The target was an Ivy family c-type lysozyme inhibitor from Janthinobacterium: MRRTLKLIVLLTLGAAATAPAAAKKTLIEKALACATPTACPYFPAMYRGERDFRLAFEAAIGQAGIARPSWVPNGVAAPVEPIRVDGTTQLFTSVCEPHNCGEHRFMLLYDVATKRMSGLYISPVEGGKAKKRYFGDPGPAQRDVLKKDERD

The starting binder was a nanobody, numbered here sequentially along its chain: QVQLQESGGGLVQAGGSLRLSCAASGNIFLLIGMGWYRQAPGKEREFVASIRKTGRTFYADSVKGRFTISRDNAKNTVYLQMNSLKPEDTAVYYCAVELPDYDKPGSAYIYWGQGTQVTVSS

In silico complex, binder last:
């Protein structure tokens, strides 16, 4: 799209675009502060509503050579919750293939400060055990968090 | 399906302790959390304590400082250590496992155990 058209739309002072109420929290802020599951955003909303989160996910799987499954972002998903990992606060969540969560799922950690994602991807293999792949260079503490679901 | 095996209830004198256990098995992928609710005769079921997959814990105000929830991830088992028990703690205690609702994305469903009786005599 031409630069002038985007600038005119952004500069037309649509009140909804320029100065919403100062108390409105981003989905990242809601996830960091959530105290109950109903207060935490889930993976689909976070993926759609937070560009940095979405781009971190896409960059991490792209660098790992993982094709994005068709059920991302609309799979069965957990809330996005804060966790202290290796002296940092990260956001932990998961998403899986409907009706196949045991063999096809992501476990994810998003580092809010660095905007980097790491994870564990479990994918089906015909005639064998599901394949497990860490991606995004998780350290030992991150791997410990990510593998908590892999023990059926 | 999800299977829940509860244990550890019984009769105890006021000031005593009990430890409840609940083991979850079956289709528990993407587990959100495990916890305990209780229901006294003639009352609504009320939240007691929960532990998230992340390790975060939550307690009802009435049990803070007396009850401790913990989890063994390898066994998918949650424990509720109940200390300084009071007659008001008398109830059926239900294990609860929270999983994503497959039919309503972005929401959760609770699976309930059969319940175990805790009776605290004065």

All structures and effects on binding were computational predictions, not measurements.

Arg56Leu, applied to the starting nanobody, yielded a binder of about the same predicted strength. In CDR2, Arg56 had formed a salt bridge with target Glu81, hydrogen-bonded to the Cys34 backbone and rested against Pro82. Leucine made no persistent contact, which suggested that these interactions contributed little net benefit. The starting sequence remained the working design.

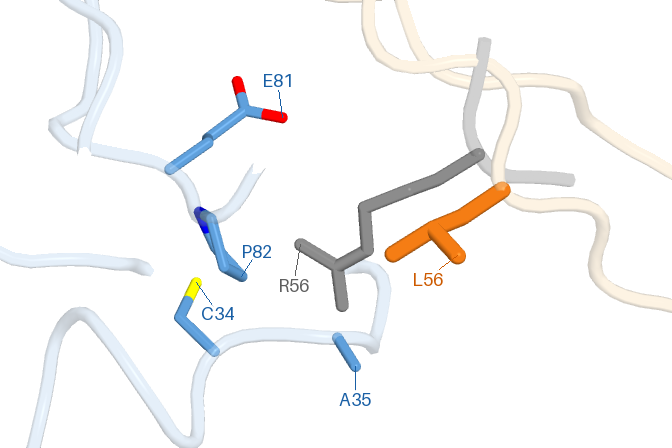
Binder Arg56Leu, with the old side chain in gray, the new one in orange, and target Cys34, Ala35, Glu81 and Pro82 in blue. Each close-up shows one of several predicted models, with close polar atoms joined by dashes; the description keeps to bonds found in a majority of the models.

The Phe29Pro/Arg52Lys/Ser107Lys mutant was expected to bind less avidly than the working design. Phe29 in CDR1 had lain against target Cys101, Gly102 and Arg105, Arg52 in CDR2 had touched Pro37 and paired with Glu81, and Ser107 in CDR3 had grazed Tyr42. The variant could not be placed reliably and was dropped. Losing the aromatic ring was one plausible cause, but the mutations were not tested separately.

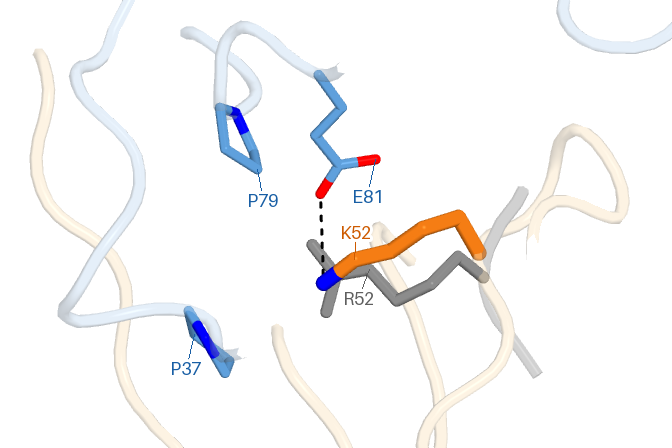
Binder Arg52Lys beside target Pro37, Pro79 and Glu81.

With Arg56Tyr, the binder was predicted to hold the target less firmly. The arginine that had met target Cys34, Glu81 and Pro82 was gone, and the complex became uncertain. Since leucine had been tolerated here, difficulty accommodating the rigid ring seemed a likelier cause than the missing salt bridge. Arg56 was retained.

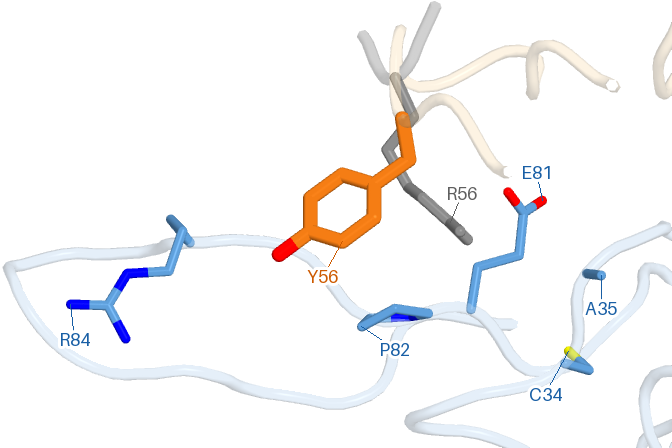
Binder Arg56Tyr with target Cys34, Ala35, Glu81, Pro82 and Arg84.

Next to the working design, the Phe58Tyr variant was computed to bind worse. Phe58 in CDR2 had rested on target Ala35, whereas no dependable arrangement emerged for tyrosine. The added hydroxyl may have been poorly suited to this small nonpolar contact, and phenylalanine was kept.

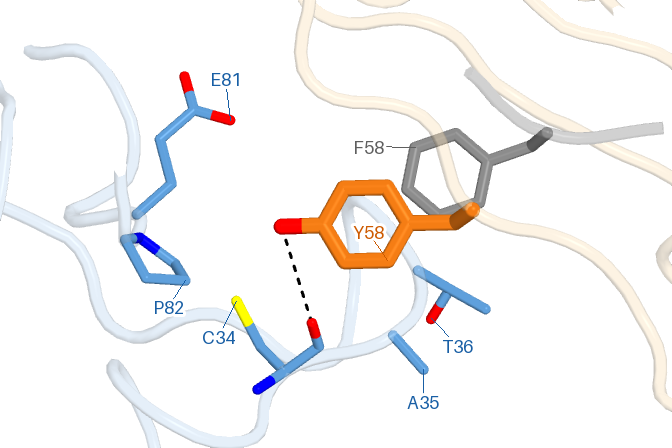
Binder Phe58Tyr near target Cys34, Ala35 and Thr36.

Against the target, the Gly106Tyr variant was predicted to perform on par with the working design. Gly106 in CDR3 had only brushed target Tyr42, while the new ring lay against Tyr42 and Pro44 and formed a hydrogen bond with Asn74. The contacts did not explain why this wider footprint brought no gain. The mutation was not carried forward.

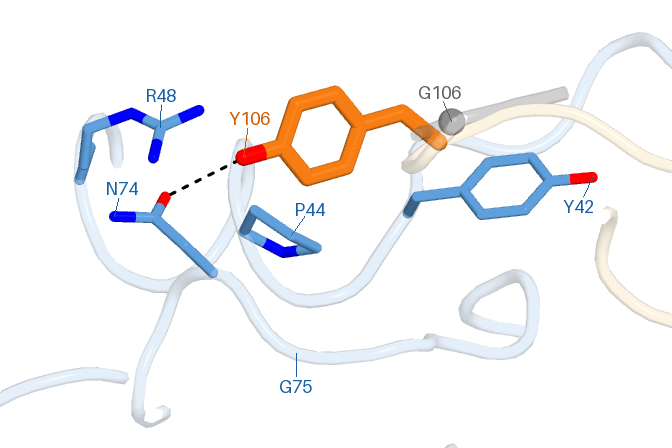
Binder Gly106Tyr with target Tyr42, Pro44 and Asn74.

Modeling suggested that Lys53Asp, Arg56Met and Tyr102Ile together loosened binding relative to the working design. Lys53 in CDR2 had contacted target Phe92 and Lys148 and formed a salt bridge with Asp149. Binder Arg56 had paired with target Glu81, and Tyr102 in CDR3 had covered target Val76. The variant had no trustworthy placement and was discarded. An aspartate facing Asp149 could have been repelled, although its effect was not isolated.

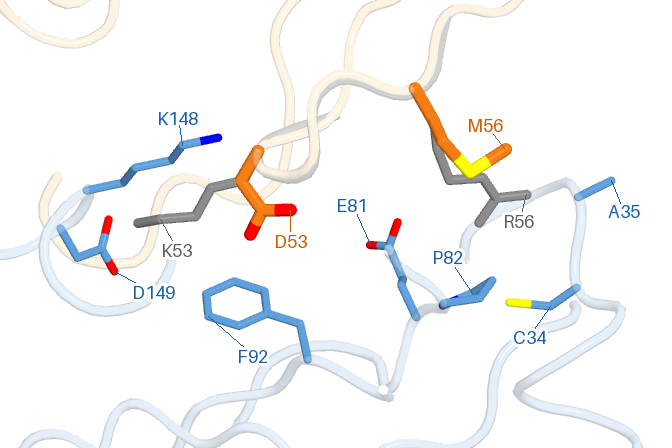
Binder Lys53Asp and Arg56Met, overlaid on the earlier design's pose, with target Glu81, Phe92, Lys148 and Asp149.

Arg52Glu, Phe58Met and Tyr102Met, applied together, yielded a looser predicted binder. The original residues had met target Pro37 and Glu81, Ala35, and Val76, respectively, and their replacements could not be located with confidence. Putting a negative charge beside Glu81 and exchanging flat rings for flexible chains were both possible causes. The working design was unchanged.

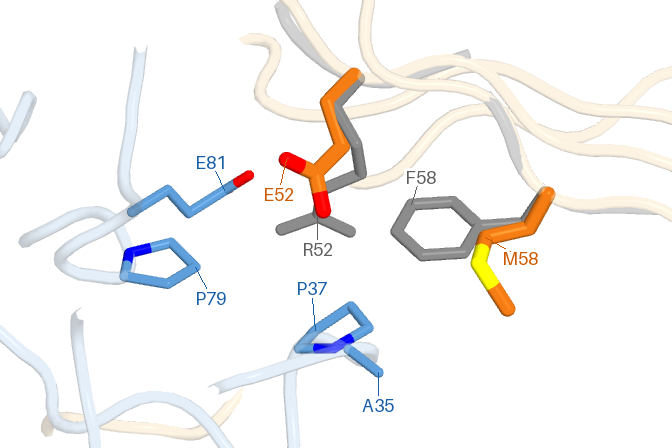
Binder Arg52Glu and Phe58Met, overlaid on the earlier design's pose, with target Ala35, Pro37, Pro79 and Glu81.

The Leu30Val/Leu31Lys/Ile32Val mutant was expected to bind less avidly than the working design. In CDR1, Leu30 had nestled among target Val76, Ala77, Ser94, Val95 and Cys96, Leu31 had skimmed Asp149, and Ile32 had leaned on Pro79. No clear binding geometry emerged for the variant, which was set aside. The shorter valines may have underfilled this largely nonpolar surface, though the lysine could also have contributed.

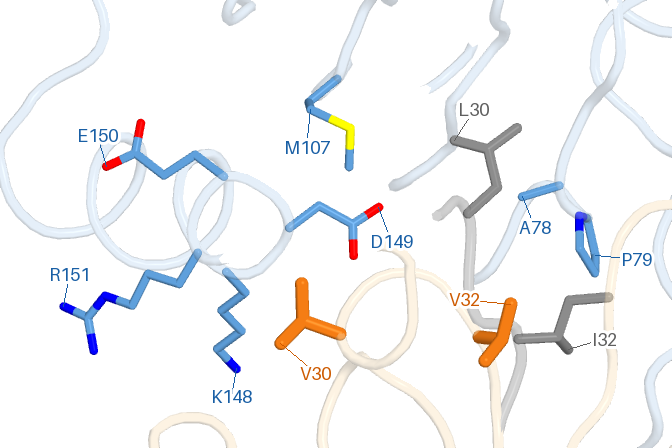
Binder Leu30Val and Ile32Val, overlaid on the earlier design's pose, with target Ala78, Pro79, Met107 and Asp149.

With Phe29His, the modeled binder held the target about as firmly as before. Histidine preserved the contacts with target Cys101 and Gly102 but not Arg105, and binder Leu30 lost touch with target Val95. A smaller, more polar ring thus appeared adequate, but it offered no advantage and was not adopted.

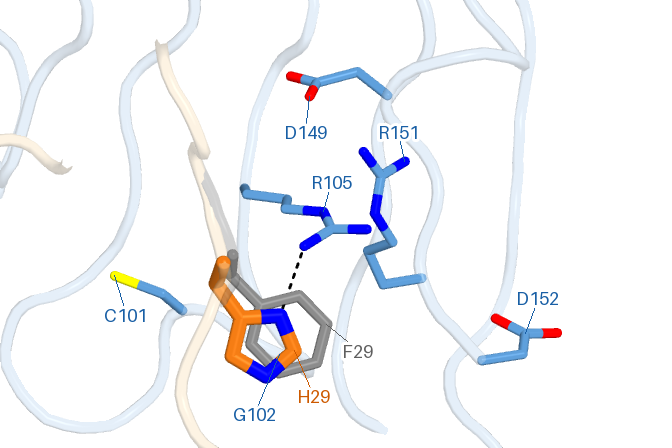
Binder Phe29His beside target Cys101, Gly102 and Arg105.

Next to the working design, the Phe29Trp variant was predicted to bind far better. Tryptophan kept the contacts with target Cys101, Gly102 and Arg105 and also reached Arg151, while binder Thr54 gained a hydrogen bond to target Glu81. The broad indole probably covered this patch more fully than phenylalanine or histidine, as its flat face suits both exposed backbone and arginine side chains. This variant became the working design.

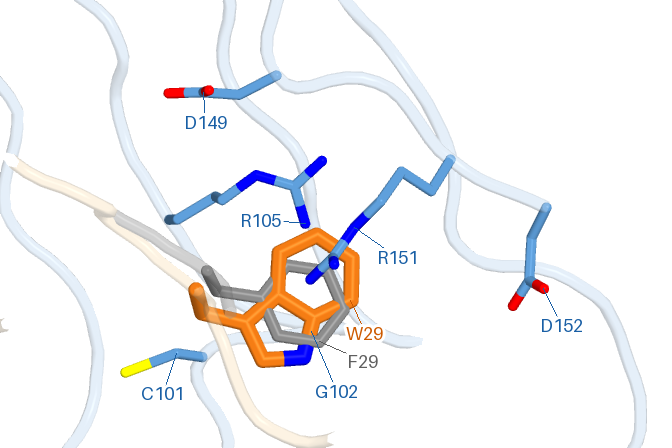
Binder Phe29Trp beside target Cys101, Gly102, Arg105 and Arg151.

Against the target, the Lys53Ser variant was computed to perform better than the working design. Lysine had lain along target Phe92 and formed a salt bridge with Asp149, whereas Ser53 used its backbone to hydrogen-bond to target Lys148. The bond between binder Thr54 and target Glu81 disappeared. The salt bridge may not have repaid the cost of immobilizing and desolvating a long, charged side chain. The mutation was carried forward.

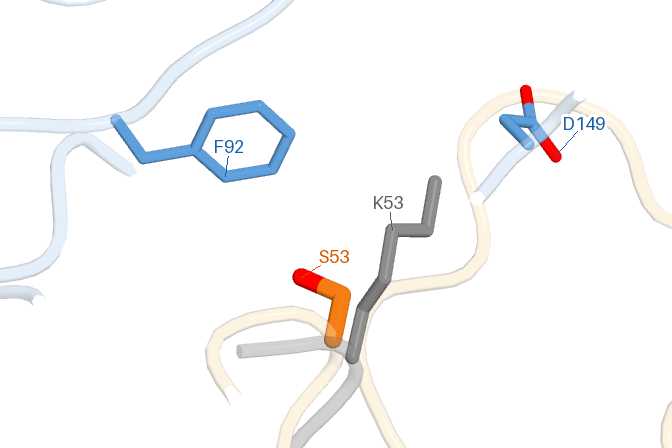
Binder Lys53Ser with target Phe92 and Asp149.

Modeling suggested that Leu30Gly greatly loosened binding relative to the working design. Leucine had occupied the patch formed by target Val76, Ala77, Ser94, Val95 and Cys96, with its backbone hydrogen-bonded to Asp149. The glycine variant could not be positioned reliably. Removing the side chain probably left a hydrophobic gap and may have made CDR1 more flexible, so Leu30 stayed.

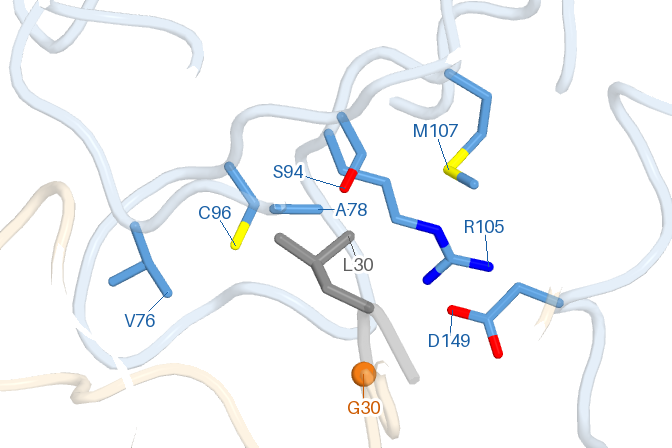
Binder Leu30Gly with target Val76, Ser94, Cys96 and Asp149.

Leu30Tyr, applied to the working design, yielded a looser predicted binder. Tyrosine retained only target Ser94 among leucine's packing partners and lay against Ala78, Phe92, Met107 and Asp149 as the binder shifted. Binder Trp29 exchanged target Gly102 and Arg151 for Cys96, binder Pro100 left target Val76, and binder Tyr102 reached target Cys101. The ring seemed too large or too polar for leucine's place, and it was not kept.

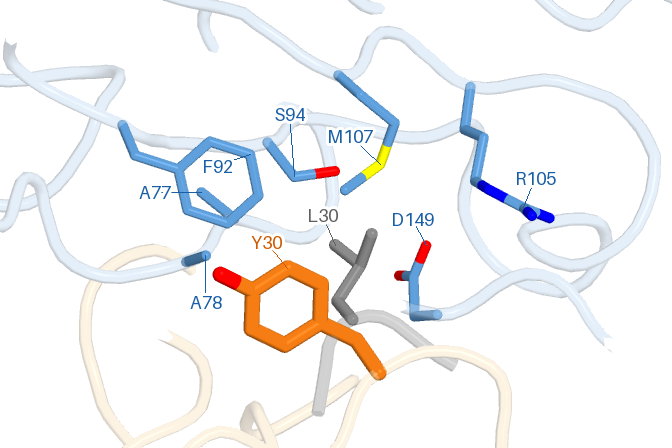
Binder Leu30Tyr among target Ala78, Phe92, Ser94, Met107 and Asp149.

The Gly33Ser/Arg52Ser/Tyr109Lys mutant was expected to bind more avidly than the working design. Ser52 still touched target Pro37 and replaced the salt bridge to Glu81 with a hydrogen bond. Binder Ile32 also reached Pro37, while binder Ser53 and Thr54 gained hydrogen bonds to target Glu81 and the Pro82 backbone, respectively. A shorter residue 52 may have let CDR2 settle closer. Binder positions 33 and 109 had no lasting target contact before or after, but indirect contributions could not be excluded. All three mutations entered the working design.

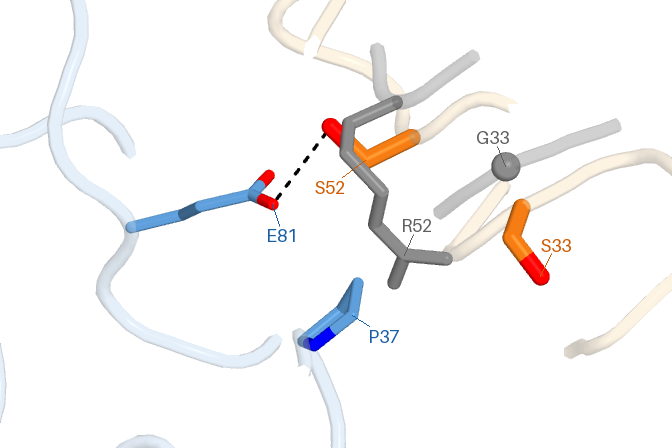
Binder Arg52Ser and Gly33Ser with target Pro37 and Glu81.

With Ser52Asp, the binder was predicted to hold the target far less firmly. Serine had sat against target Pro37 and hydrogen-bonded to Glu81, whereas aspartate gave no well-defined complex. Replacing a hydrogen-bond donor with a carboxylate probably caused repulsion from Glu81, consistent with the earlier variant containing Arg52Glu. Ser52 was retained.

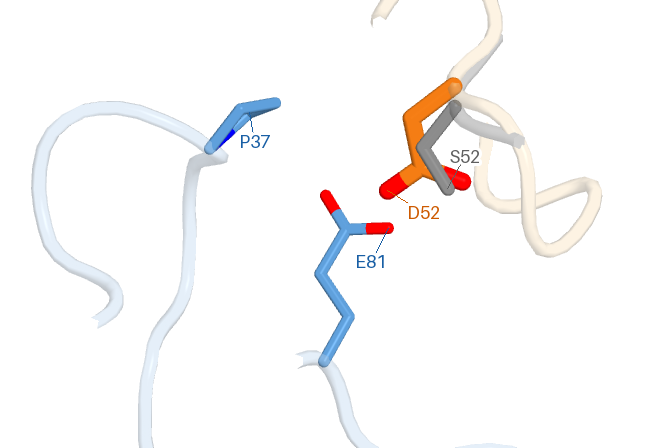
Binder Ser52Asp with target Pro37 and Glu81.

The modeled complex suggested that Thr54Pro tightened binding relative to the working design. Proline maintained this CDR2 position's packing against target Glu81, Ile83 and Phe92, and a backbone hydrogen bond to Lys148 replaced threonine's bond to the Pro82 backbone. Binder Ile32 gained contact with target Thr38. However, binder Ile28 and Ser52 no longer rested on target Arg151 and Pro37, respectively, and binder Ser53 lost its bond to Glu81. Proline may have offset these losses by stiffening the loop in a suitable shape. The mutation was kept.

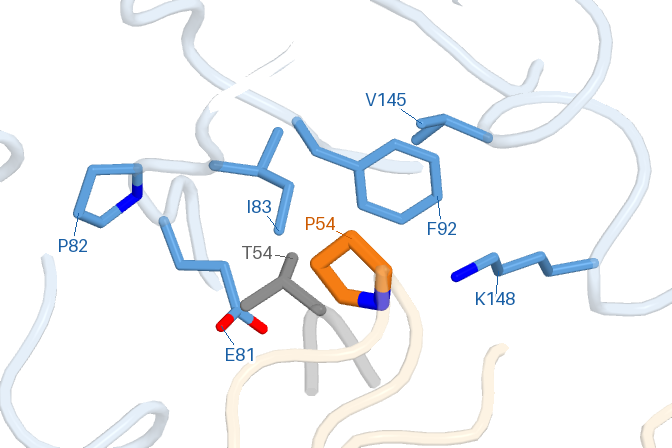
Binder Thr54Pro with target Glu81, Pro82, Ile83, Phe92 and Lys148.

The best design combined Phe29Trp, Gly33Ser, Arg52Ser, Lys53Ser, Thr54Pro and Tyr109Lys. Its interface was modeled with confidence, and it was predicted to bind far better than the starting nanobody.

Its sequence was: QVQLQESGGGLVQAGGSLRLSCAASGNIWLLISMGWYRQAPGKEREFVASISSPGRTFYADSVKGRFTISRDNAKNTVYLQMNSLKPEDTAVYYCAVELPDYDKPGSAKIYWGQGTQVTVSS

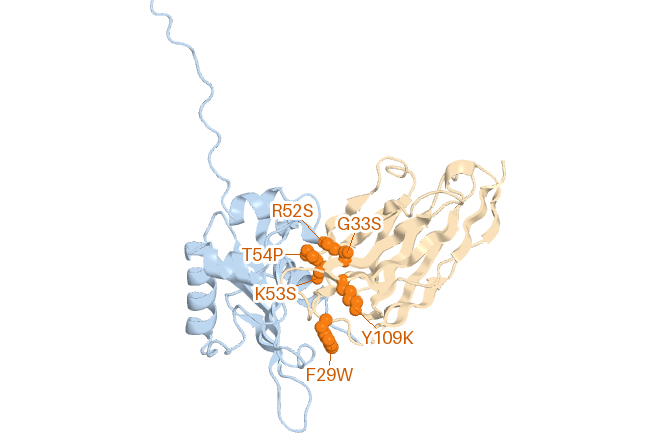
The final complex, with the target in pale blue, the binder in pale orange and the side chains that differ from the start as orange spheres.

Overall, the predictions favored a binder anchored by hydrophobic CDR1 residues. Position 29 did best with a large aromatic side chain against target Cys101, Gly102 and Arg105, although tryptophan's contact with Arg151 did not persist in the final complex. Position 30 called for a medium-sized aliphatic residue, leucine, against target Val76, Ala77 and Ser94 to Cys96. Binder Ile32 extended this surface over target Pro37, Thr38 and Pro79, and CDR3 residues Pro100 and Tyr102 lay around target Val76, though none of these was tested alone.

In CDR2, the predictions favored compact residues: serine at 53, proline at 54 against target Ile83 and Phe92, and, as part of a combined change, serine at 52 hydrogen-bonded to target Glu81. Salt bridges from binder positions 52, 53 and 56 each appeared dispensable, and extra contacts from position 106 brought no benefit. The predictions argued against an acidic residue at 52, glycine or tyrosine at 30, and tyrosine at 56 or 58.